Nanobody designs against a Eubacteriales single-stranded DNA-binding protein

Target, the single-stranded DNA-binding protein (possibly one domain of it): MINRLNFEGYIEKIIFRNSQVVKFTVVNQVKGKTKKITATLFNRDDLVMLFNSVDNLLGRLVVVMGEIYEQNYKDKKTNEWINTYCVQVDKIVER

Starting nanobody, numbered sequentially along the chain: QVQLVESGGGLVQPGGSLRLSCAASGFISSLSTFGWFRQDPGKEREFVAALQPRFGITAYADSVKGRFTISRDNAKNTLYLQMNNPKPEDTAVYYCARQDPLGSVLSSESYEYWGQGTQVTVSS

Folding the sequences together gives this model.
């Protein structure tokens, strides 16, 4: 079974960071419309170099490569589950 | 054509030092990432060290931390592995490798380009 996504765009901003994970947005424009994804990089030993590179790639044109995963959380105000989708990144190339 | 050529291997005494070189030629992109691996006969290649030259970010195997240093001469497109205080268990063929795009640095499967290797022998 295949779960692979390649998304070309600019790394826009880091929206969350701790010692174990960095989450950031990647944006592009297609036919005048802004497209945005949320990317997640886990600080795994084998990805340590990529994890530590994200800050240096802010504003740069990249292709992020990874798989789509579901990230669900419960809204504390409504007590309802909210389904979100992110790209778990394992490779980046700069354009 | 991407090419990696190692040099500087040889016999070294325990506690001495040796510097390996890897000359890189061909197109190198901004996120090209370089590694050193080593291999004993009959075993899989073992990660030693990696460097992302643009950001100066390094990673080391636990077995070599504090003893080996990876570095690069930007002007000459040459990667180095400085081996200080080598031990007999560091005896191996050492390989230079390169990956594009930047991803997993520990897995030899993530590297597309490999040199031919240089023998390092640490006397017992």
């Amino acid at each position: 079974m295949i779960n692979r996504l390649n998304f070309e765009g600019y790394i826009e901003k880091i929206i969350f960071r701790n010692s174990q994970v960095v989450k950031f947005t990647v944006v592009n424009q297609v036919k005048g419309k802004t497209k945005k994804i949320t990317a997640t990089l886990f600080n795994r030993d084998d990805l340590v170099m990529l994890f530590n590179s994200v800050d240096n790639l802010l504003g740069r044109l990249v292709v992020v490569m990874g798989e789509i995963y579901e990230q669900n959380y419960k809204d504390k105000k409504t007590n309802e589950w909210i389904n979100t989708y992110c790209v778990q990144v394992d490779k980046i190339v700069e354009r | 054509q991407v090419q990696l050529v190692e040099s500087g291997g040889g016999l070294v005494q325990p506690g001495g030092s040796l510097r390996l070189s890897c000359a890189a030629s061909g197109f190198i992109s901004s996120l090209s990432t370089f590694g050193w691996f080593r291999q004993d006969p009959g075993k899989e290649r073992e990660f030693v060290a990696a460097l992302q030259p643009r950001f100066g970010i390094t990673a080391y195997a636990d077995s070599v931390k504090g003893r080996f240093t990876i570095s690069r001469d930007n002007a000459k497109n040459t990667l180095y592995l400085q081996m200080n205080n080598p031990k007999p268990e560091d005896t191996a063929v050492y390989y230079c490798a390169r990956q594009d795009p930047l991803g997993s640095v520990l897995s030899s499967e993530s590297y597309e380009y490999w040199g031919q290797g240089t023998q390092v022998t640490v006397s017992s």

All structures described here, and every gain, loss or tie, are computational estimates rather than measurements.

1. The first candidate carried L51I and F55L in CDR2. Binder L51 only grazed target M49, while F55 lay against target S53, N56 and L57. It scored below the starting design, which remained the baseline. I51 still grazed M49, but L55 touched only target N52 and S53, and binder S30 lost its hydrogen bond to target E94. Leucine may have covered this helical surface less well than the aromatic ring.

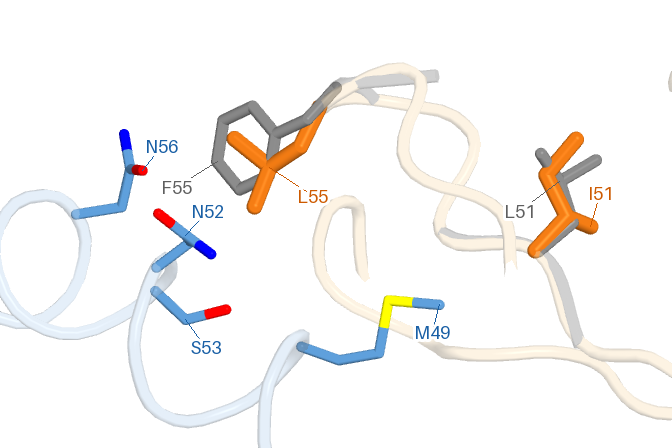
F55L and L51I near target M49, N52, S53 and N56, with the old binder overlaid on the new pose, old side chains gray, new ones orange and target residues blue. Throughout, dashed lines are the polar contacts of just the one model drawn; some don't hold up in repeat predictions, and the text doesn't count them.

2. F55S removed the same ring, and L102F enlarged a CDR3 leucine that touched target M49 and L50 and made a backbone hydrogen bond with target I92. The candidate was far inferior by the score and could not be placed reliably on the target. Lost hydrophobic cover at binder 55 or crowding at 102 could have been responsible.

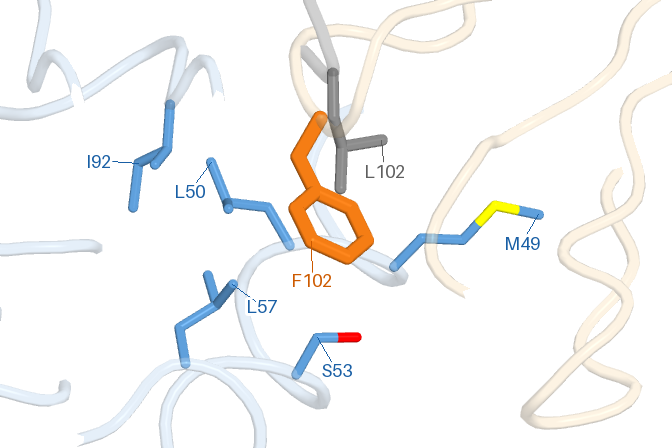
L102F beside target M49, L50 and I92.

3. G103W and V105K both altered CDR3. Binder G103 skimmed target D46, L47, L50, D90 and K91, while V105 rested on target M49 and shared a backbone hydrogen bond with D46. The pair scored far below the baseline, leaving the binding geometry uncertain. Tryptophan may have been too bulky, and lysine was probably a poor partner for methionine.

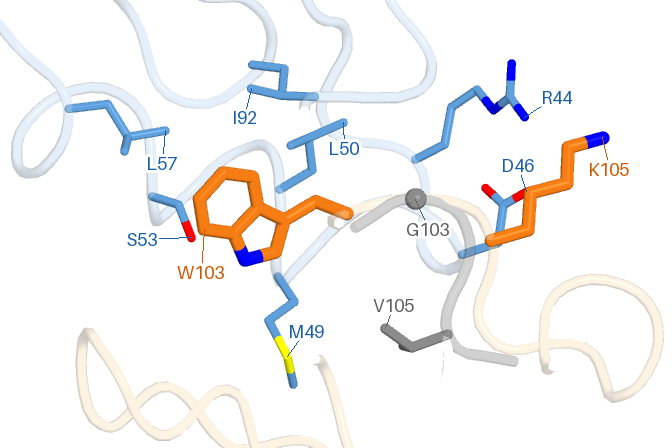
G103W and V105K, overlaid on the earlier pose, near target D46, M49 and L50.

4. In CDR1, L31R replaced a leucine touching target L57, I92, V93 and E94. It came with T58S, at a binder position that brushed target M49. This candidate fell far below the baseline, with no dependable model of the complex. Arginine might have clashed with the largely nonpolar patch despite the nearby glutamate, though its effect was not isolated.

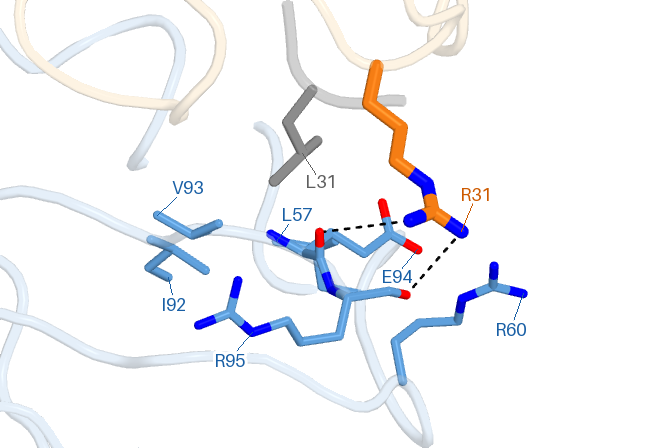
L31R among target L57, I92, V93 and E94.

5. Next came L102E and S104G, where the binder's leucine had met target M49, L50 and I92 and its serine had leaned on target D46. By the score the result was inferior, and its placement was uncertain. Burying a carboxylate among hydrophobic side chains was a likely cost, and glycine may have loosened the loop.

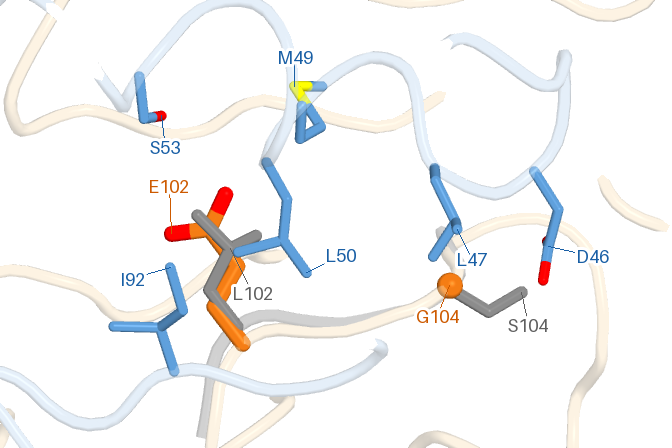
L102E and S104G near target D46, M49, L50 and I92.

6. Binder I57, which contacted target M49 and N52, was mutated in I57L. L106F changed a leucine lying against target D45 and D46. The candidate scored below the baseline and gave no trustworthy pose. Both mutations preserved hydrophobic character, so shape was a plausible cause, but neither could be singled out.

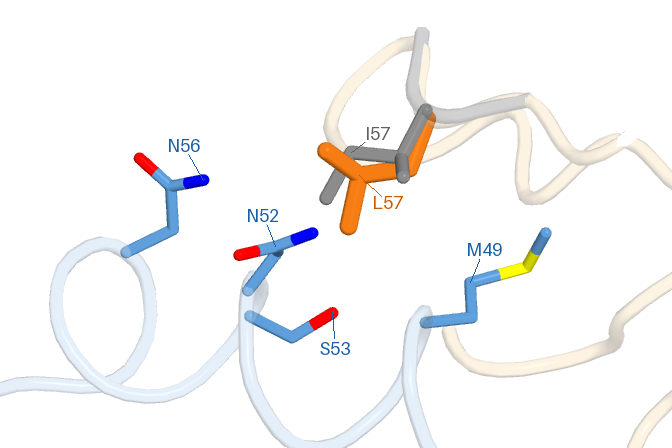
I57L, overlaid on the earlier pose, beside target M49 and N52.

7. L31F and F55L exchanged side-chain types between two binder positions that both touched target L57, the first also reaching I92 through E94 and the second S53 and N56. The exchange was far inferior by the score, with no reliable pose. A second loss involving F55L added to the suspicion that the ring belonged at 55, while F31 may have crowded the target's strand.

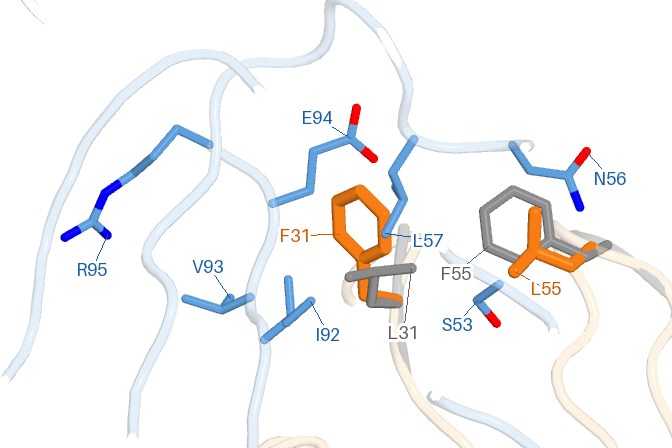
L31F and F55L, overlaid on the earlier pose, near target N56, L57, I92 and E94.

8. I57A shortened the binder side chain that met target M49 and N52, and P101D replaced a CDR3 proline resting on target M65, K91 and V93. Together they scored far below the baseline, and the complex was not confidently modelled. Alanine probably left M49 less covered; the aspartate's role could not be separated.

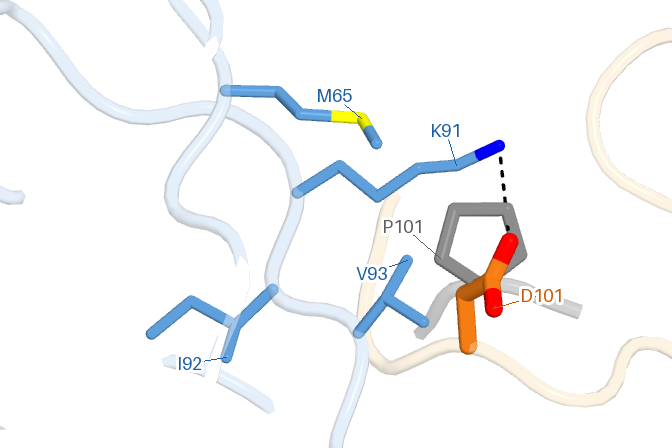
P101D beside target M65, K91 and V93.

9. A50I enlarged a binder residue at the fringe of target M49. R54Y removed an arginine that formed a salt bridge with target E94 but also sat near the positively charged target R60. The candidate landed far below the baseline without a credible pose. Losing the salt bridge may have outweighed any relief from repulsion, or isoleucine may have disturbed the base of CDR2.

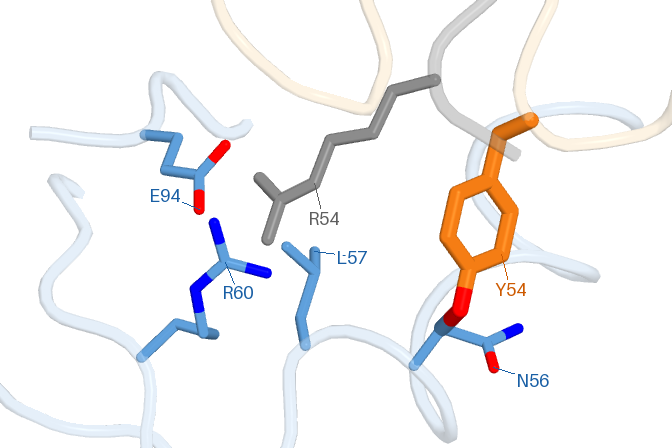
R54Y near target N56, R60 and E94.

10. A59E added charge where the binder only brushed target M49, and V105L reshaped the residue holding target D46 and M49. By the score this was far inferior, and no pose could be trusted. Glutamate may have been repelled by the target's acidic D45–D46 loop, or leucine may have fitted less well than a β-branched side chain.

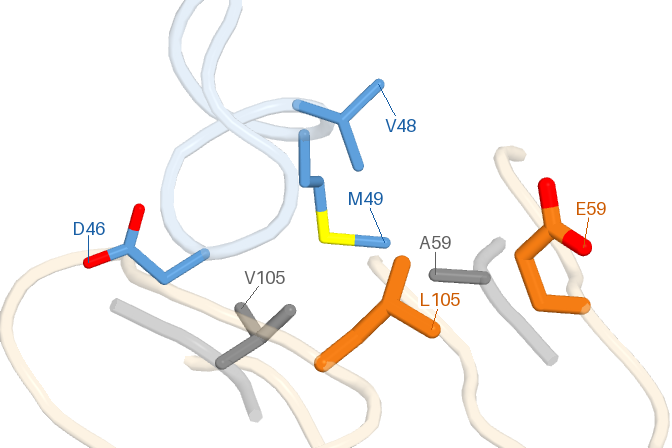
V105L and A59E near target D46, V48 and M49.

11. A59Y and G103N enlarged two binder residues with only glancing contacts, A59 with target M49 and G103 with the area around target D46 and K91. The candidate scored about level with the baseline and was not kept. Y59 hydrogen-bonded to target D45 and touched V48, and N103 met K91. Lost contacts, including binder L102 with M49 and binder L31 with target L57, may have offset these gains.

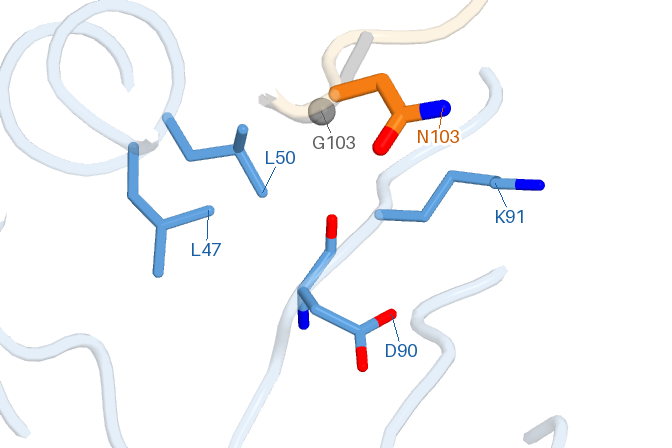
G103N near target L47, L50, D90 and K91.

12. S29N changed a CDR1 residue with no persistent target contact, and I57L revisited the binder position against target M49 and N52. This candidate scored above the starting design and became the baseline. N29 stayed clear of the target and L57 kept the same partners, so the contacts did not explain the gain. The result did make L106F the likelier culprit in candidate 6.

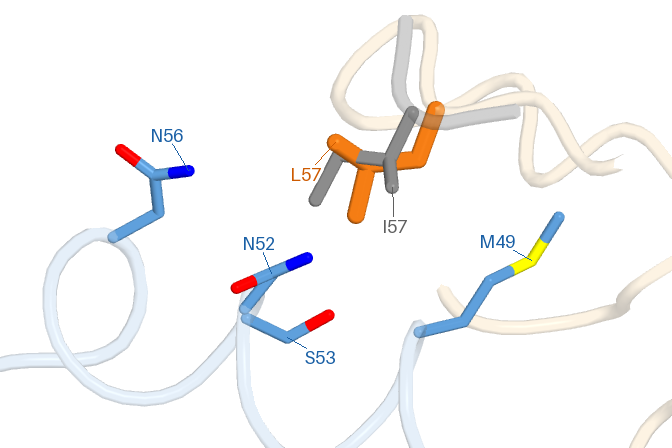
I57L beside target M49, N52, S53 and N56.

13. S30G removed the binder side chain that hydrogen-bonded to target E94, while Q52R lengthened one that lightly touched target M49. The pair was far inferior to the new baseline by the score, and its pose was unresolved. The missing hydrogen bond and a bulky charge beside methionine were both plausible causes.

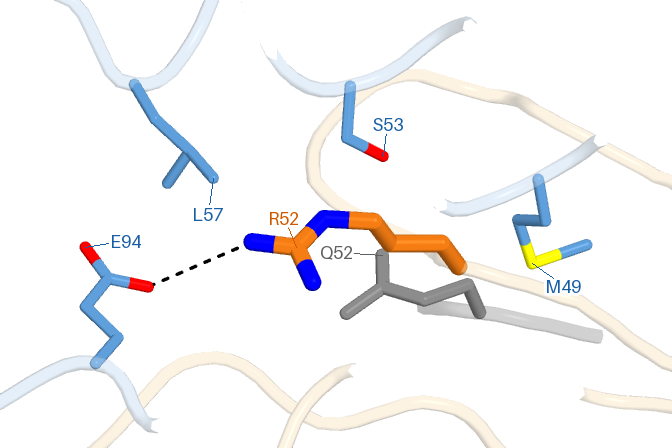
Q52R near target M49, S53, L57 and E94.

14. G103T and V105I returned to the binder glycine near target D90 and K91 and the valine against target D46 and M49. The candidate proved superior by the score, and both mutations were carried forward. T103 hydrogen-bonded to the D90 backbone and leaned on K91, while I105 kept the valine's contacts. The new polar contact and preserved β-branching may have compensated for lost contacts with target L57 and M65.

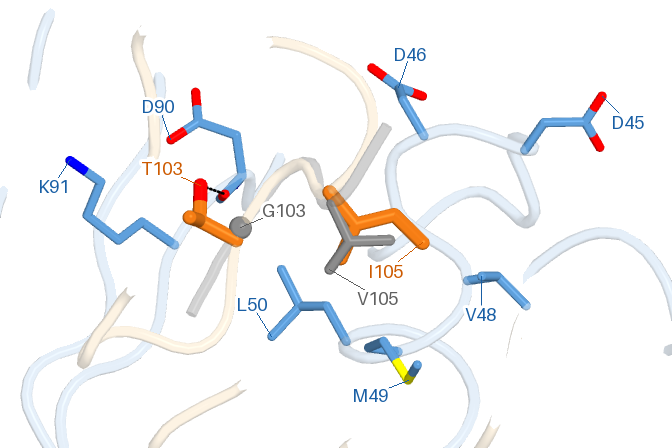
G103T and V105I near target D46, M49, D90 and K91.

15. L57F enlarged the binder leucine on target M49 and N52. L102I moved the branch point of the leucine packed against target M49, L50 and I92. The candidate scored far below the baseline. F57 additionally reached target S53, whereas I102 kept the backbone hydrogen bond to I92 but no longer packed against that residue. That loss, or crowding by the ring, may have been the cost.

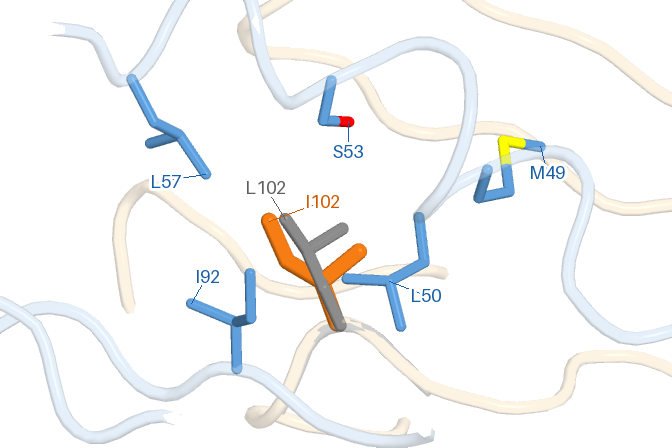
L102I among target M49, L50 and I92.

16. L102I was tried again at the same hydrophobic site, now with T103K, which replaced the binder threonine touching target D90 and K91. The score fell far below the baseline's. I102 again lost its packing on I92, although binder P101 picked up a contact there. K103 gave up the D90 hydrogen bond and put a positive charge beside K91. The repeated loss cast doubt on isoleucine, and repulsion probably contributed.

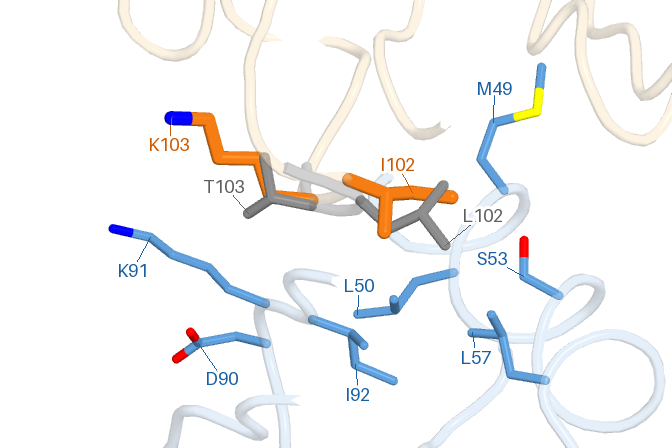
L102I and T103K near target L50, D90, K91 and I92.

17. P101D replaced the binder proline on target K91 and V93, and T103Q the threonine bonded to the target D90 backbone. This combination was superior by the score and became the baseline. D101 kept both contacts, Q103 touched K91 without the D90 bond, and binder Q52 settled against target M49. A negative charge near K91 may have helped, although no salt bridge was modelled. P101D's success here pointed toward I57A as the problem in candidate 8.

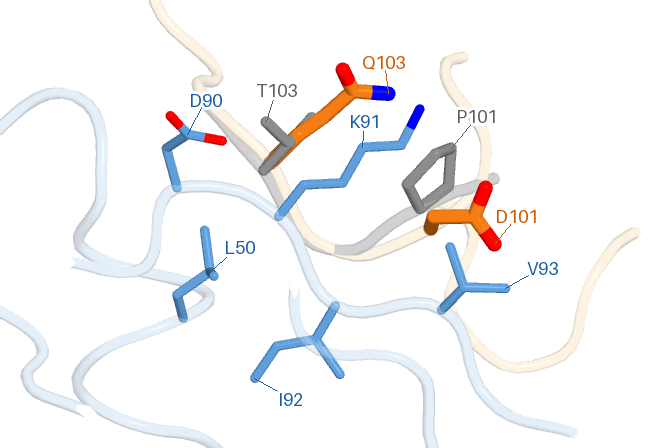
T103Q and P101D near target D90, K91 and V93.

18. Q103T restored threonine where the binder's glutamine touched target K91, and L106R put a positive charge in place of the leucine on target D45 and D46. The candidate scored far below the baseline. It nevertheless regained the D90 bond and added hydrogen bonds to D46 and a salt bridge from binder D101 to K91. Binder L102 lost its packing on target I92, as position 102 had in the previous two losses, suggesting that added polar contacts could not replace that fit.

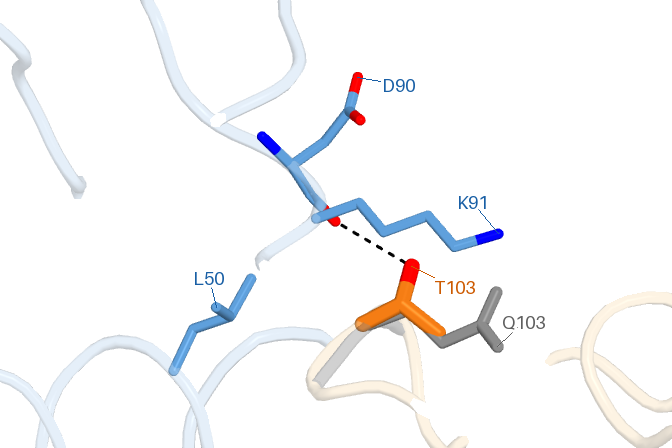
Q103T near target L50, D90 and K91.

19. F34H changed a binder residue with no lasting target contact, and Q52N shortened the glutamine against target M49. The result was inferior by the score and was not kept. Binder N52 still touched M49, binder R54 gained a hydrogen bond to target N56, and the D101–K91 salt bridge appeared. However, binder S30 lost target E94 and binder L102 lost M49. The mutations may have shifted the loops indirectly.

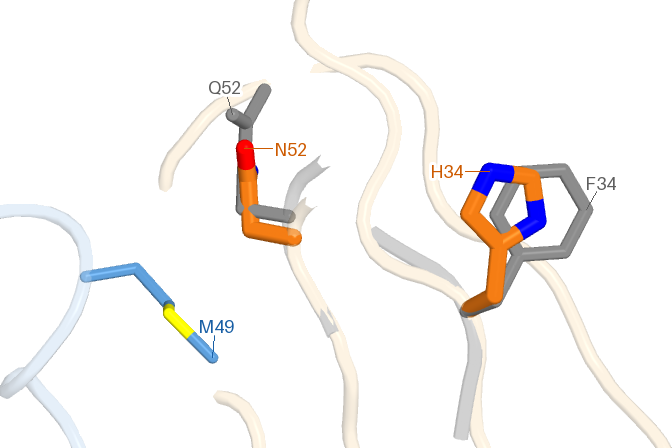
Q52N and F34H, with target M49.

The best design was candidate 17, which carried S29N, I57L, P101D, G103Q and V105I relative to the start. It scored far above the starting nanobody and had a confidently predicted interface.

Its sequence: QVQLVESGGGLVQPGGSLRLSCAASGFINSLSTFGWFRQDPGKEREFVAALQPRFGLTAYADSVKGRFTISRDNAKNTLYLQMNNPKPEDTAVYYCARQDDLQSILSSESYEYWGQGTQVTVSS

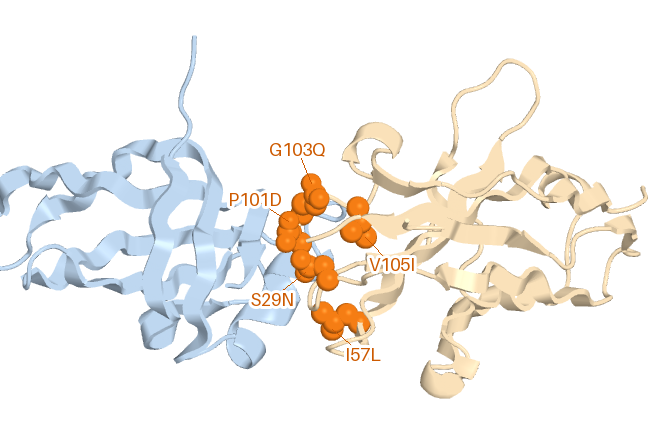
The final complex, with the target pale blue, the binder pale orange and side chains that differ from the start as orange spheres.

The predictions favored a hydrophobic center built on target M49, L50 and I92. Binder L102 touched all three and paired with the I92 backbone, and every candidate replacing it scored lower. Around M49, the preferred binder residues were Q52, leucine at 57 and β-branched isoleucine at 105, whose backbone also bonded to target D46. An aromatic F55 covered target S53, N56 and L57, while binder L106 rested on D45 and D46.

At the edges, the predictions favored keeping binder S30, L31 and R54 around target E94. Beside target K91, they favored aspartate at binder 101 and a neutral polar residue at 103, glutamine in the best design.

Because mutations always came in pairs, these preferences remained inferences. On the same evidence, the changes to avoid were charge in the hydrophobic center, lysine beside K91, larger rings at binder 31, 57, 102, 103 or 106, and extra polar contacts gained at the expense of L102's packing.